A protein surface that mixes greasy patches with charged side chains poses an awkward problem: a binder has to cover the first without burying the second unpartnered. Here that surface belongs to a DUF473 domain-containing protein from the TACK group, and the binder is a nanobody. All structures and binding outcomes below come from computation rather than measurement.

Target: MRMEEYKIAVVISSGRAVISLLRYLSPLTSERIAMSLPLEGIVVNAGNAIYISLDIEGTLEGVTNQLKAGEVGMNVERKMMIIALRNIKLDFRATRLGIVREGLEVISAAKTGEKARIERI

Starting nanobody: QVQLQESGGGLVQAGGSLRLSCAASGSISSFIEMGWYRQAPGKQRELLASILGSGNTFYADSVKDRFTISRDNAKNTVYLQINSLKPEDTAVYYCNSLYLKPGGKQEHYWGQGTQVTVSS

A model of the two together, with the target as the first chain:
Amino acid sequence: MRMEEYKIAVVISSGRAVISLLRYLSPLTSERIAMSLPLEGIVVNAGNAIYISLDIEGTLEGVTNQLKAGEVGMNVERKMMIIALRNIKLDFRATRLGIVREGLEVISAAKTGEKARIERI
Amino acid sequence: QVQLQESGGGLVQAGGSLRLSCAASGSISSFIEMGWYRQAPGKQRELLASILGSGNTFYADSVKDRFTISRDNAKNTVYLQINSLKPEDTAVYYCNSLYLKPGGKQEHYWGQGTQVTVSS
Repeated sequence: MRMEEYKIAVVISSGRAVISLLRYLSPLTSERIAMSLPLEGIVVNAGNAIYISLDIEGTLEGVTNQLKAGEVGMNVERKMMIIALRNIKLDFRATRLGIVREGLEVISAAKTGEKARIERI
Repeated sequence: QVQLQESGGGLVQAGGSLRLSCAASGSISSFIEMGWYRQAPGKQRELLASILGSGNTFYADSVKDRFTISRDNAKNTVYLQINSLKPEDTAVYYCNSLYLKPGGKQEHYWGQGTQVTVSS
């Protein structure tokens, strides 16, 4: 077990993905997410990334304008978790949250408008 | 398929240094995370350091001031520089990687381990 992370599941109709929220990247935001679960969000599949609405106040920290495939970030202003399916460059600043540990292929098949349940493991 | 080959372990006196290497057979730029772990007899395997595809690094508190993780993409190799070694650092050191296959499938690989023995 890794002491510097929270593990969460993103559950969709076709299965689930496991994400590690890495405290060393985003101590305030990762903790706020973990303490607010379970939540439901709505999926937007943009092809290069999966976006999931989060009704959580994030903090802009561990800032990046790009994510590599398998990395997870948050658009704090729009309250959306971002799961990168490919290397992407963002036209906004995002908070780095962590990485997908398993199930990236599963989440990549999520459909826009689908509900996702986000749970602490 | 990714294979990991560790090297650089050995016997060293207390206060000494070693550089451990983990050579990957696949492109290192396709890794989500590579990490170094160790396991002493009778103890659980512990994470020491990791490096993400983005370059972000993590160090366990127990080694933060003495160990440095780095990568050389040209050689598909990740290093762990281990300095100021103590007898309690004696353990088998393992490299681990999380990478993506085409189609987005993820896989974990472990190296075989390399022994580090620190004499007093």

Numbering runs sequentially along each chain, without an antibody scheme. At the start, the binder's CDR1 sets I32 against target G70 and I99, while its E33 forms salt bridges with target R2 and R101. Framework L47 also rests on that R2. In CDR2, L52, N56 and F58 cover target L22, I99, L25, E4 and Y24, and S54 hydrogen-bonds to target E71. CDR3 reaches target A69 and the stretch from V100 to L104.

Each round mutates the best nanobody so far, called the parent, and is judged against it.

## Round 1

What is the impact of S54->D + N56->Y + Q106->V on predicted binding strength?

Result: Predicted binding strength decreases sharply, and no reliable complex emerges. In the parent, S54 bonds to target E71, N56 lies against target L25, and Q106 bonds to the backbone of target V100, G103 and L104. Aspartate plausibly repels E71, and valine has no polar group to offer, but the effects cannot be separated. The parent stays.

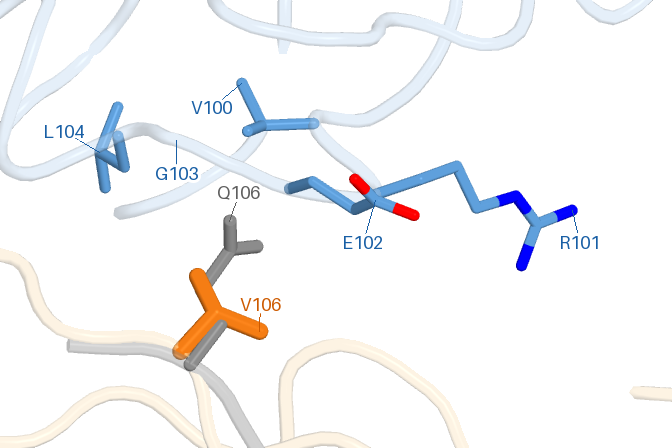
Q106->V beside target V100 to L104, with the old side chain gray, the new one orange and target residues blue. The close-ups each come from a single predicted structure, whose polar contacts are dashed; only those that persist from model to model count as bonds in the text.

## Round 2

How does predicted affinity change with G53->K + S54->N + L98->Y?

Result: Predicted affinity falls steeply, leaving the binder's position uncertain. The parent's G53 only grazes target K68 and E71, and its L98 skims target I99 to R101. Light contact need not mean spare room: all three replacements are larger and may crowd the interface. The parent is kept.

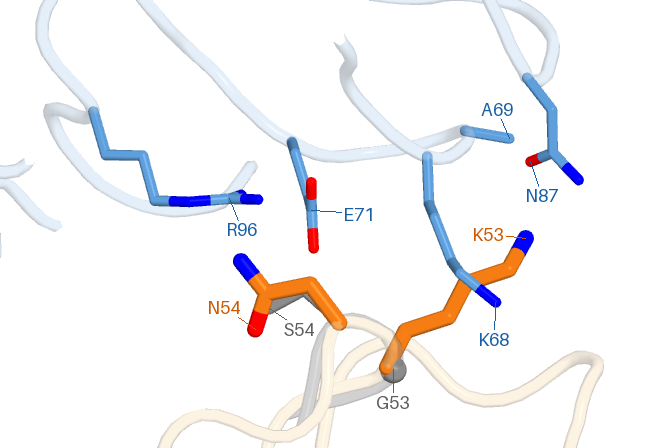
S54->N + G53->K laid onto the parent's pose, near target K68, E71 and R96.

## Round 3

How would you characterise the modelled bound state after I32->A + S54->Q + N56->W?

Result: The modelled bound state is greatly destabilised, with no dependable geometry. Alanine would withdraw most of the nonpolar surface that I32 offers target G70 and I99, while glutamine and tryptophan add bulk by target E71 and L25. A gap in one place and crowding in another could explain it. None is adopted.

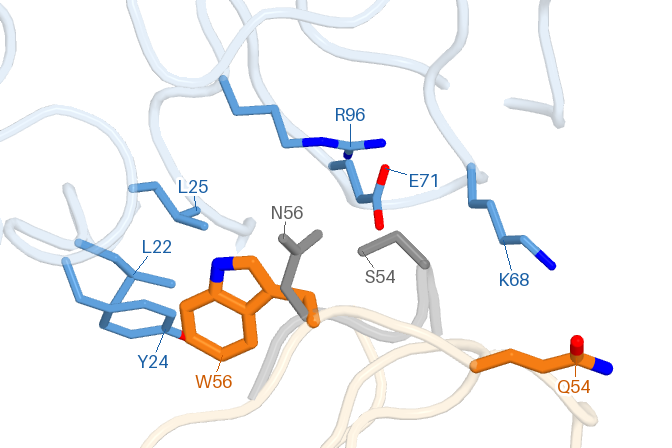
N56->W + S54->Q overlaid on the parent's pose, with target L25, E71 and R96.

## Round 4

What does S50->T + L98->A + Q106->R do to predicted binding strength?

Result: Predicted binding strength decreases greatly, and the binder cannot be placed with confidence. The parent's S50 brushes target R2 and Y24, where threonine adds a branch. Alanine shortens L98, and arginine replaces Q106's amide with a positive charge close to target R101, a possible source of repulsion. The parent remains.

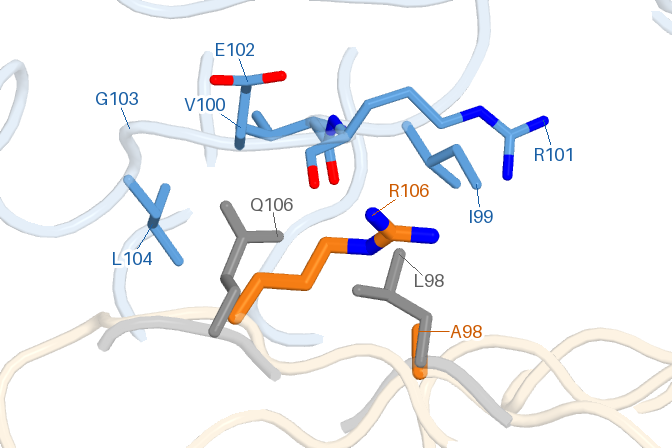
Q106->R + L98->A placed on the parent's pose, along target I99 to L104.

## Round 5

What change in predicted affinity follows F58->Y + G104->L + Q106->V?

Result: Predicted affinity rises, and this becomes the parent. Y58 keeps the ring against target E4 and Y24. Where glycine hardly reached the target, binder L104 now nestles against target L85, L104 and E105 and shares a backbone hydrogen bond with E105. V106 gives up the glutamine's hydrogen bonds and lies against target R101 and L104.

Elsewhere, binder L52 gains target L25, while I32 loses target G70 and L100 loses target L104. The added nonpolar contact may outweigh these losses, though no mutation is isolated. Since V106 is tolerated here, the CDR2 mutations look the likelier trouble in round 1.

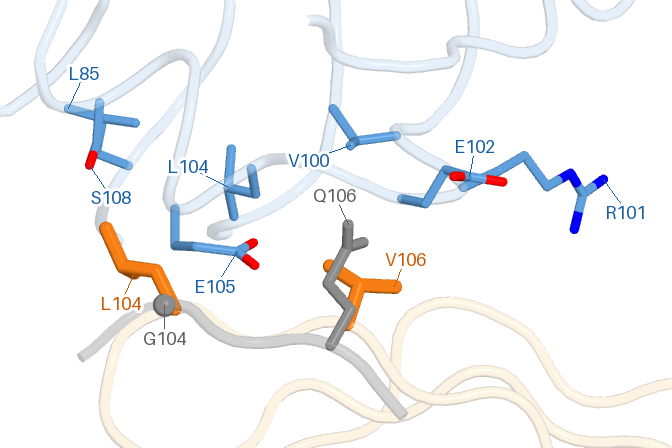
Q106->V + G104->L with target L85, R101, L104 and E105.

## Round 6

How does the modelled bound state respond to F31->I + Y99->E + K101->R?

Result: The modelled bound state is essentially unaltered in stability. None of these binder positions holds a lasting contact with the target, before or after. Elsewhere, N56 gains a hydrogen bond to target R96, and binder L100 takes over from V106 against target L104. With no clear gain, the parent stays.

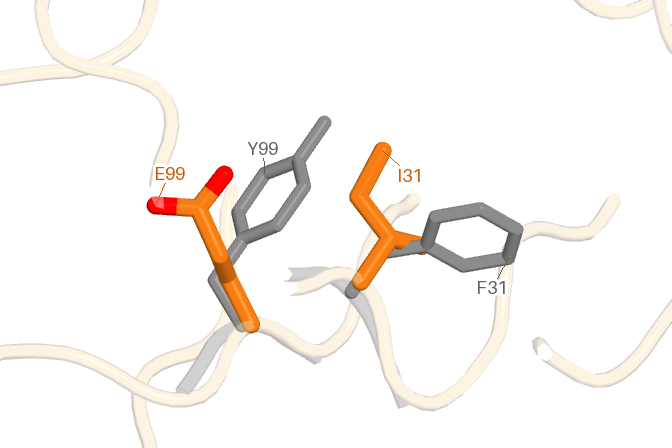
F31->I + Y99->E, with no target residue close enough to draw.

## Round 7

What impact does L52->F + G53->E + N56->K have on predicted binding strength?

Result: Predicted binding strength decreases sharply, with no trustworthy arrangement of the pair. The parent's L52 fits among target L22, L25 and I99, where a rigid ring may be too large. Glutamate at 53 would approach target E71, and lysine at 56 target R96, each risking like-charge repulsion. The mutations are dropped.

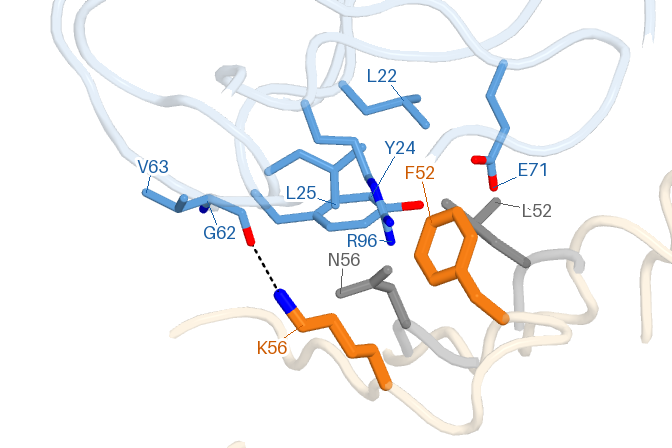
L52->F + N56->K among target L22, L25, E71 and R96.

## Round 8

How does S54->I + G103->I + L104->F change predicted affinity?

Result: Predicted affinity falls steeply, although a complex still forms in the model. I54 touches target K68, E71 and R96 but loses serine's hydrogen bond to E71. I103, like the glycine, only skims target E105. F104 retains the leucine's contacts and adds target S108. A greasy side chain among charges at 54 is the most evident cost, though that is an inference. The parent holds.

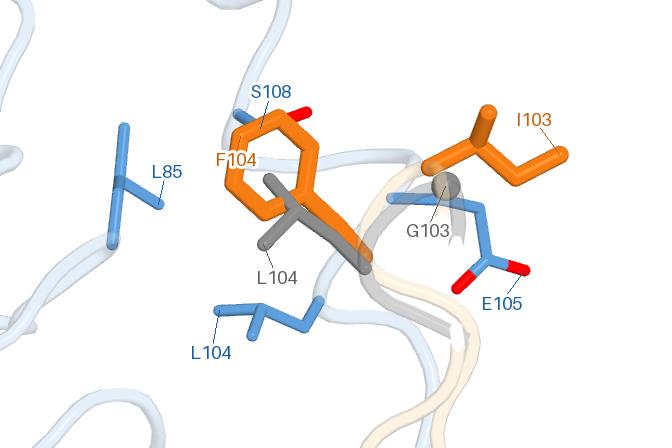
L104->F + G103->I beside target L85, L104, E105 and S108.

## Round 9

What becomes of the modelled bound state with M34->V + Y99->E + K101->R?

Result: The modelled bound state is stabilised, and all three mutations are carried forward. None of these residues engages the target steadily, old or new, so contacts do not explain the gain. Round 6 shares two of the mutations, which suggests that having M34->V in place of F31->I matters, perhaps through the nanobody's own internal packing.

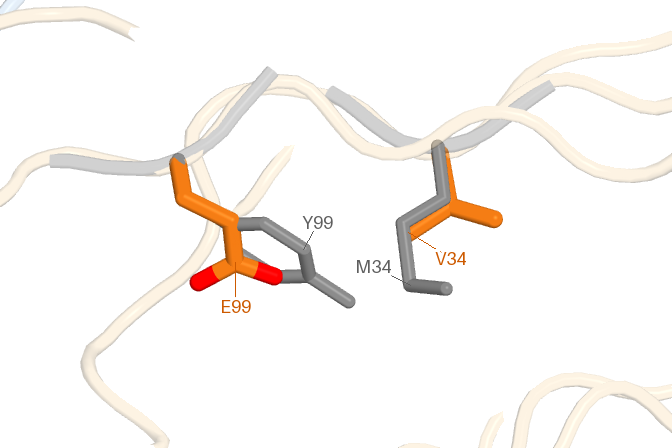
M34->V + Y99->E, with no target residue near enough to show.

## Round 10

How does I32->L + S54->T + N56->Y affect predicted binding strength?

Result: Predicted binding strength decreases. L32 shifts from target I99 to G70, and binder L52 also loses I99. T54 leans on target K68 and E71 without serine's hydrogen bonds, despite keeping a hydroxyl. Y56 touches target L25 and R96 but lacks the bond that this parent's N56 makes to R96. Lost hydrogen bonds and poorer cover of I99 probably contribute. The parent is retained.

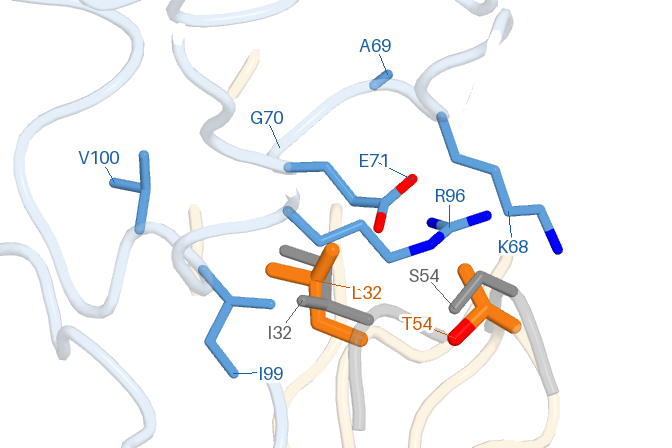
I32->L + S54->T near target K68, G70, E71 and I99.

## Round 11

Where does predicted affinity go with I32->V + L52->S + Y58->L?

Result: Predicted affinity falls a long way, and no convincing complex is found. Each mutation shrinks a binder side chain that covers the target: I32 over I99, L52 over L22, L25 and I99, and Y58 over E4 and Y24. Together they probably leave too little nonpolar contact. The parent stands.

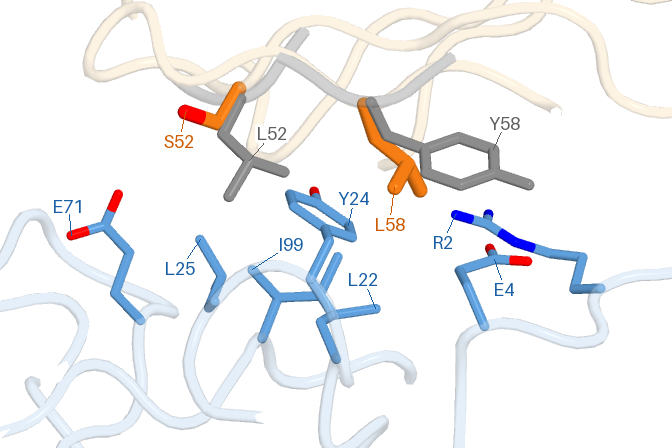
Y58->L + L52->S laid onto the parent's pose, with target E4, L22, Y24, L25 and I99.

## Round 12

How would you describe the modelled bound state after G53->Q + S54->Y + K105->D?

Result: The modelled bound state is severely destabilised, and its geometry is unresolved. Glutamine and tyrosine enlarge the compact CDR2 turn beside target K68 and E71, probably disrupting serine's bonding site. Binder K105 only brushes target E105, but aspartate would turn any attraction into repulsion. Nothing is carried forward.

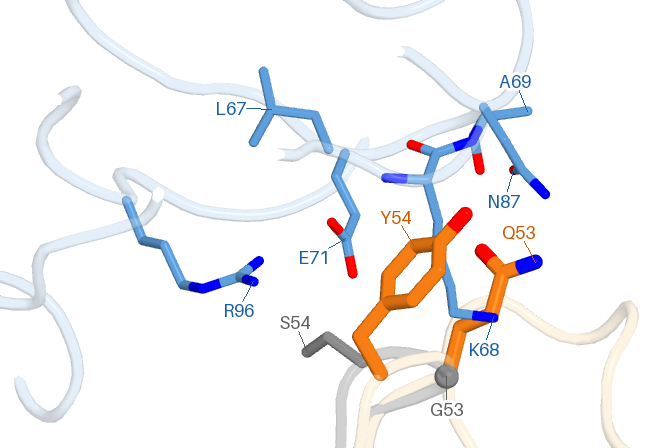
G53->Q + S54->Y overlaid on the parent's pose, by target K68, E71 and R96.

## Round 13

What is the effect of Y58->V + K105->R + V106->W on predicted binding strength?

Result: Predicted binding strength decreases greatly, without a reliable placement. Valine removes the ring that lies on target E4 and Y24, and tryptophan may overfill V106's place by target R101 and L104. Arginine preserves the charge near target E105 and seems the mildest change. The parent stays.

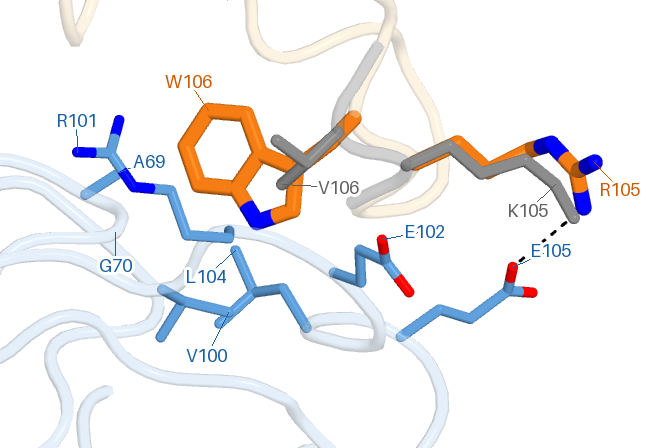
V106->W + K105->R beside target R101, L104 and E105.

## Round 14

How does predicted affinity respond to S50->N + G53->W + S54->P?

Result: Predicted affinity falls sharply, and the model settles on no clear complex. Proline has neither a hydroxyl nor a backbone NH to donate to target E71. Tryptophan puts the largest side chain where there was none, and asparagine enlarges position 50 near target R2 and Y24. Any of these could unseat CDR2, and none is kept.

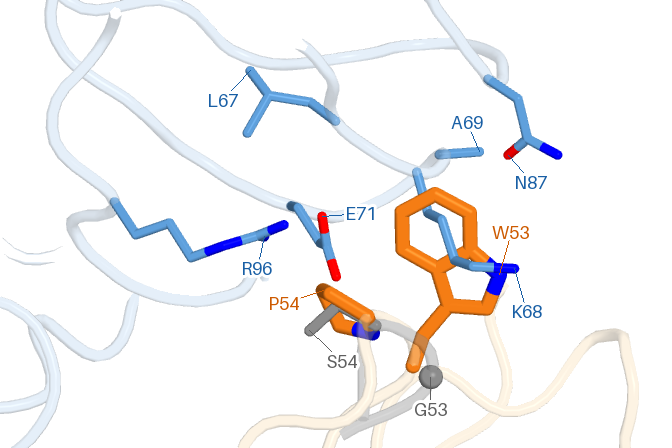
G53->W + S54->P placed on the parent's pose, near target K68, E71 and R96.

## Round 15

What happens to the modelled bound state with N56->S + T57->L + L98->R?

Result: The modelled bound state is destabilised. The shorter S56 only grazes target L25 and R96, losing the hydrogen bond to R96. Position 57 skims target Y24 either way. R98 still rests on target R101, as the leucine does, but brings a like charge close to it. The lost bond and the repulsion are both plausible costs. The parent is unchanged.

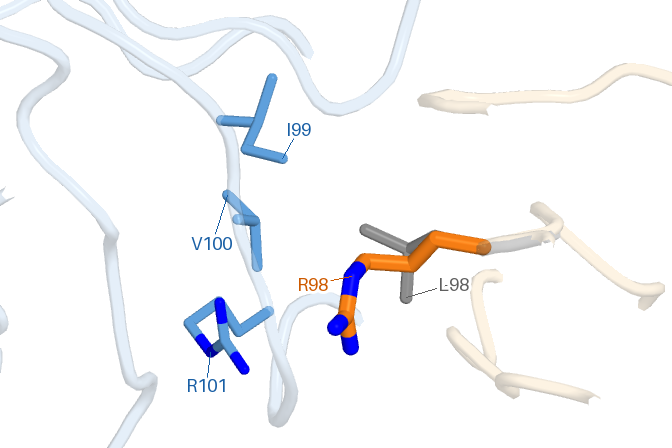
L98->R beside target I99, V100 and R101.

## What the predictions favor

The best design is the one from round 9, carrying M34->V + F58->Y + Y99->E + K101->R + G104->L + Q106->V. Its predicted binding is far better than the start's, and its interface is modelled with confidence.

Final nanobody: QVQLQESGGGLVQAGGSLRLSCAASGSISSFIEVGWYRQAPGKQRELLASILGSGNTYYADSVKDRFTISRDNAKNTVYLQINSLKPEDTAVYYCNSLELRPGLKVEHYWGQGTQVTVSS

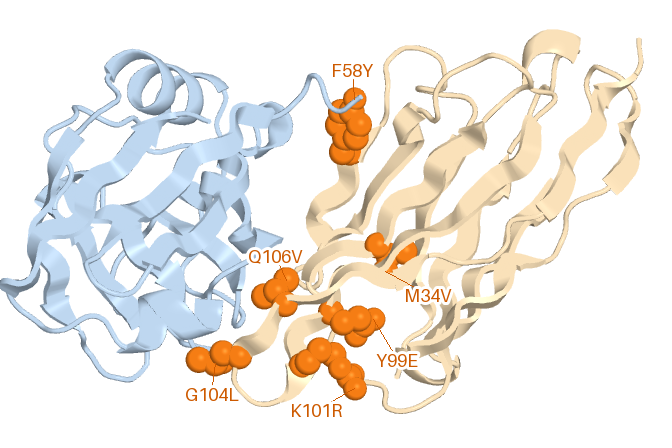
The whole final complex, target pale blue and binder pale orange, with side chains that differ from the start as orange spheres.

Because mutations always come in groups, preferences at single positions remain inferences. The predictions favor nonpolar side chains of matched size: binder I32 and L52 over the target patch of L22, L25 and I99, an aromatic ring at 58 against target E4 and Y24, and L100 on target A69. In CDR3, they favor leucine at 104 against target L85, L104 and E105, with a compact valine at 106.

The target's charges call for well-placed partners. Binder S54 bonds to target E71 and N56 to target R96. Binder E33, never varied, pairs with target R2 and R101, while uncharged L47 and L98 flank those arginines.

The predictions argue against replacing the small G53 and S54 pair, shrinking the nonpolar anchors, or putting bulky residues at 52, 56 or 106. They also suggest keeping the binder's positive charges away from target R96 and R101, and its negative charges away from target E71.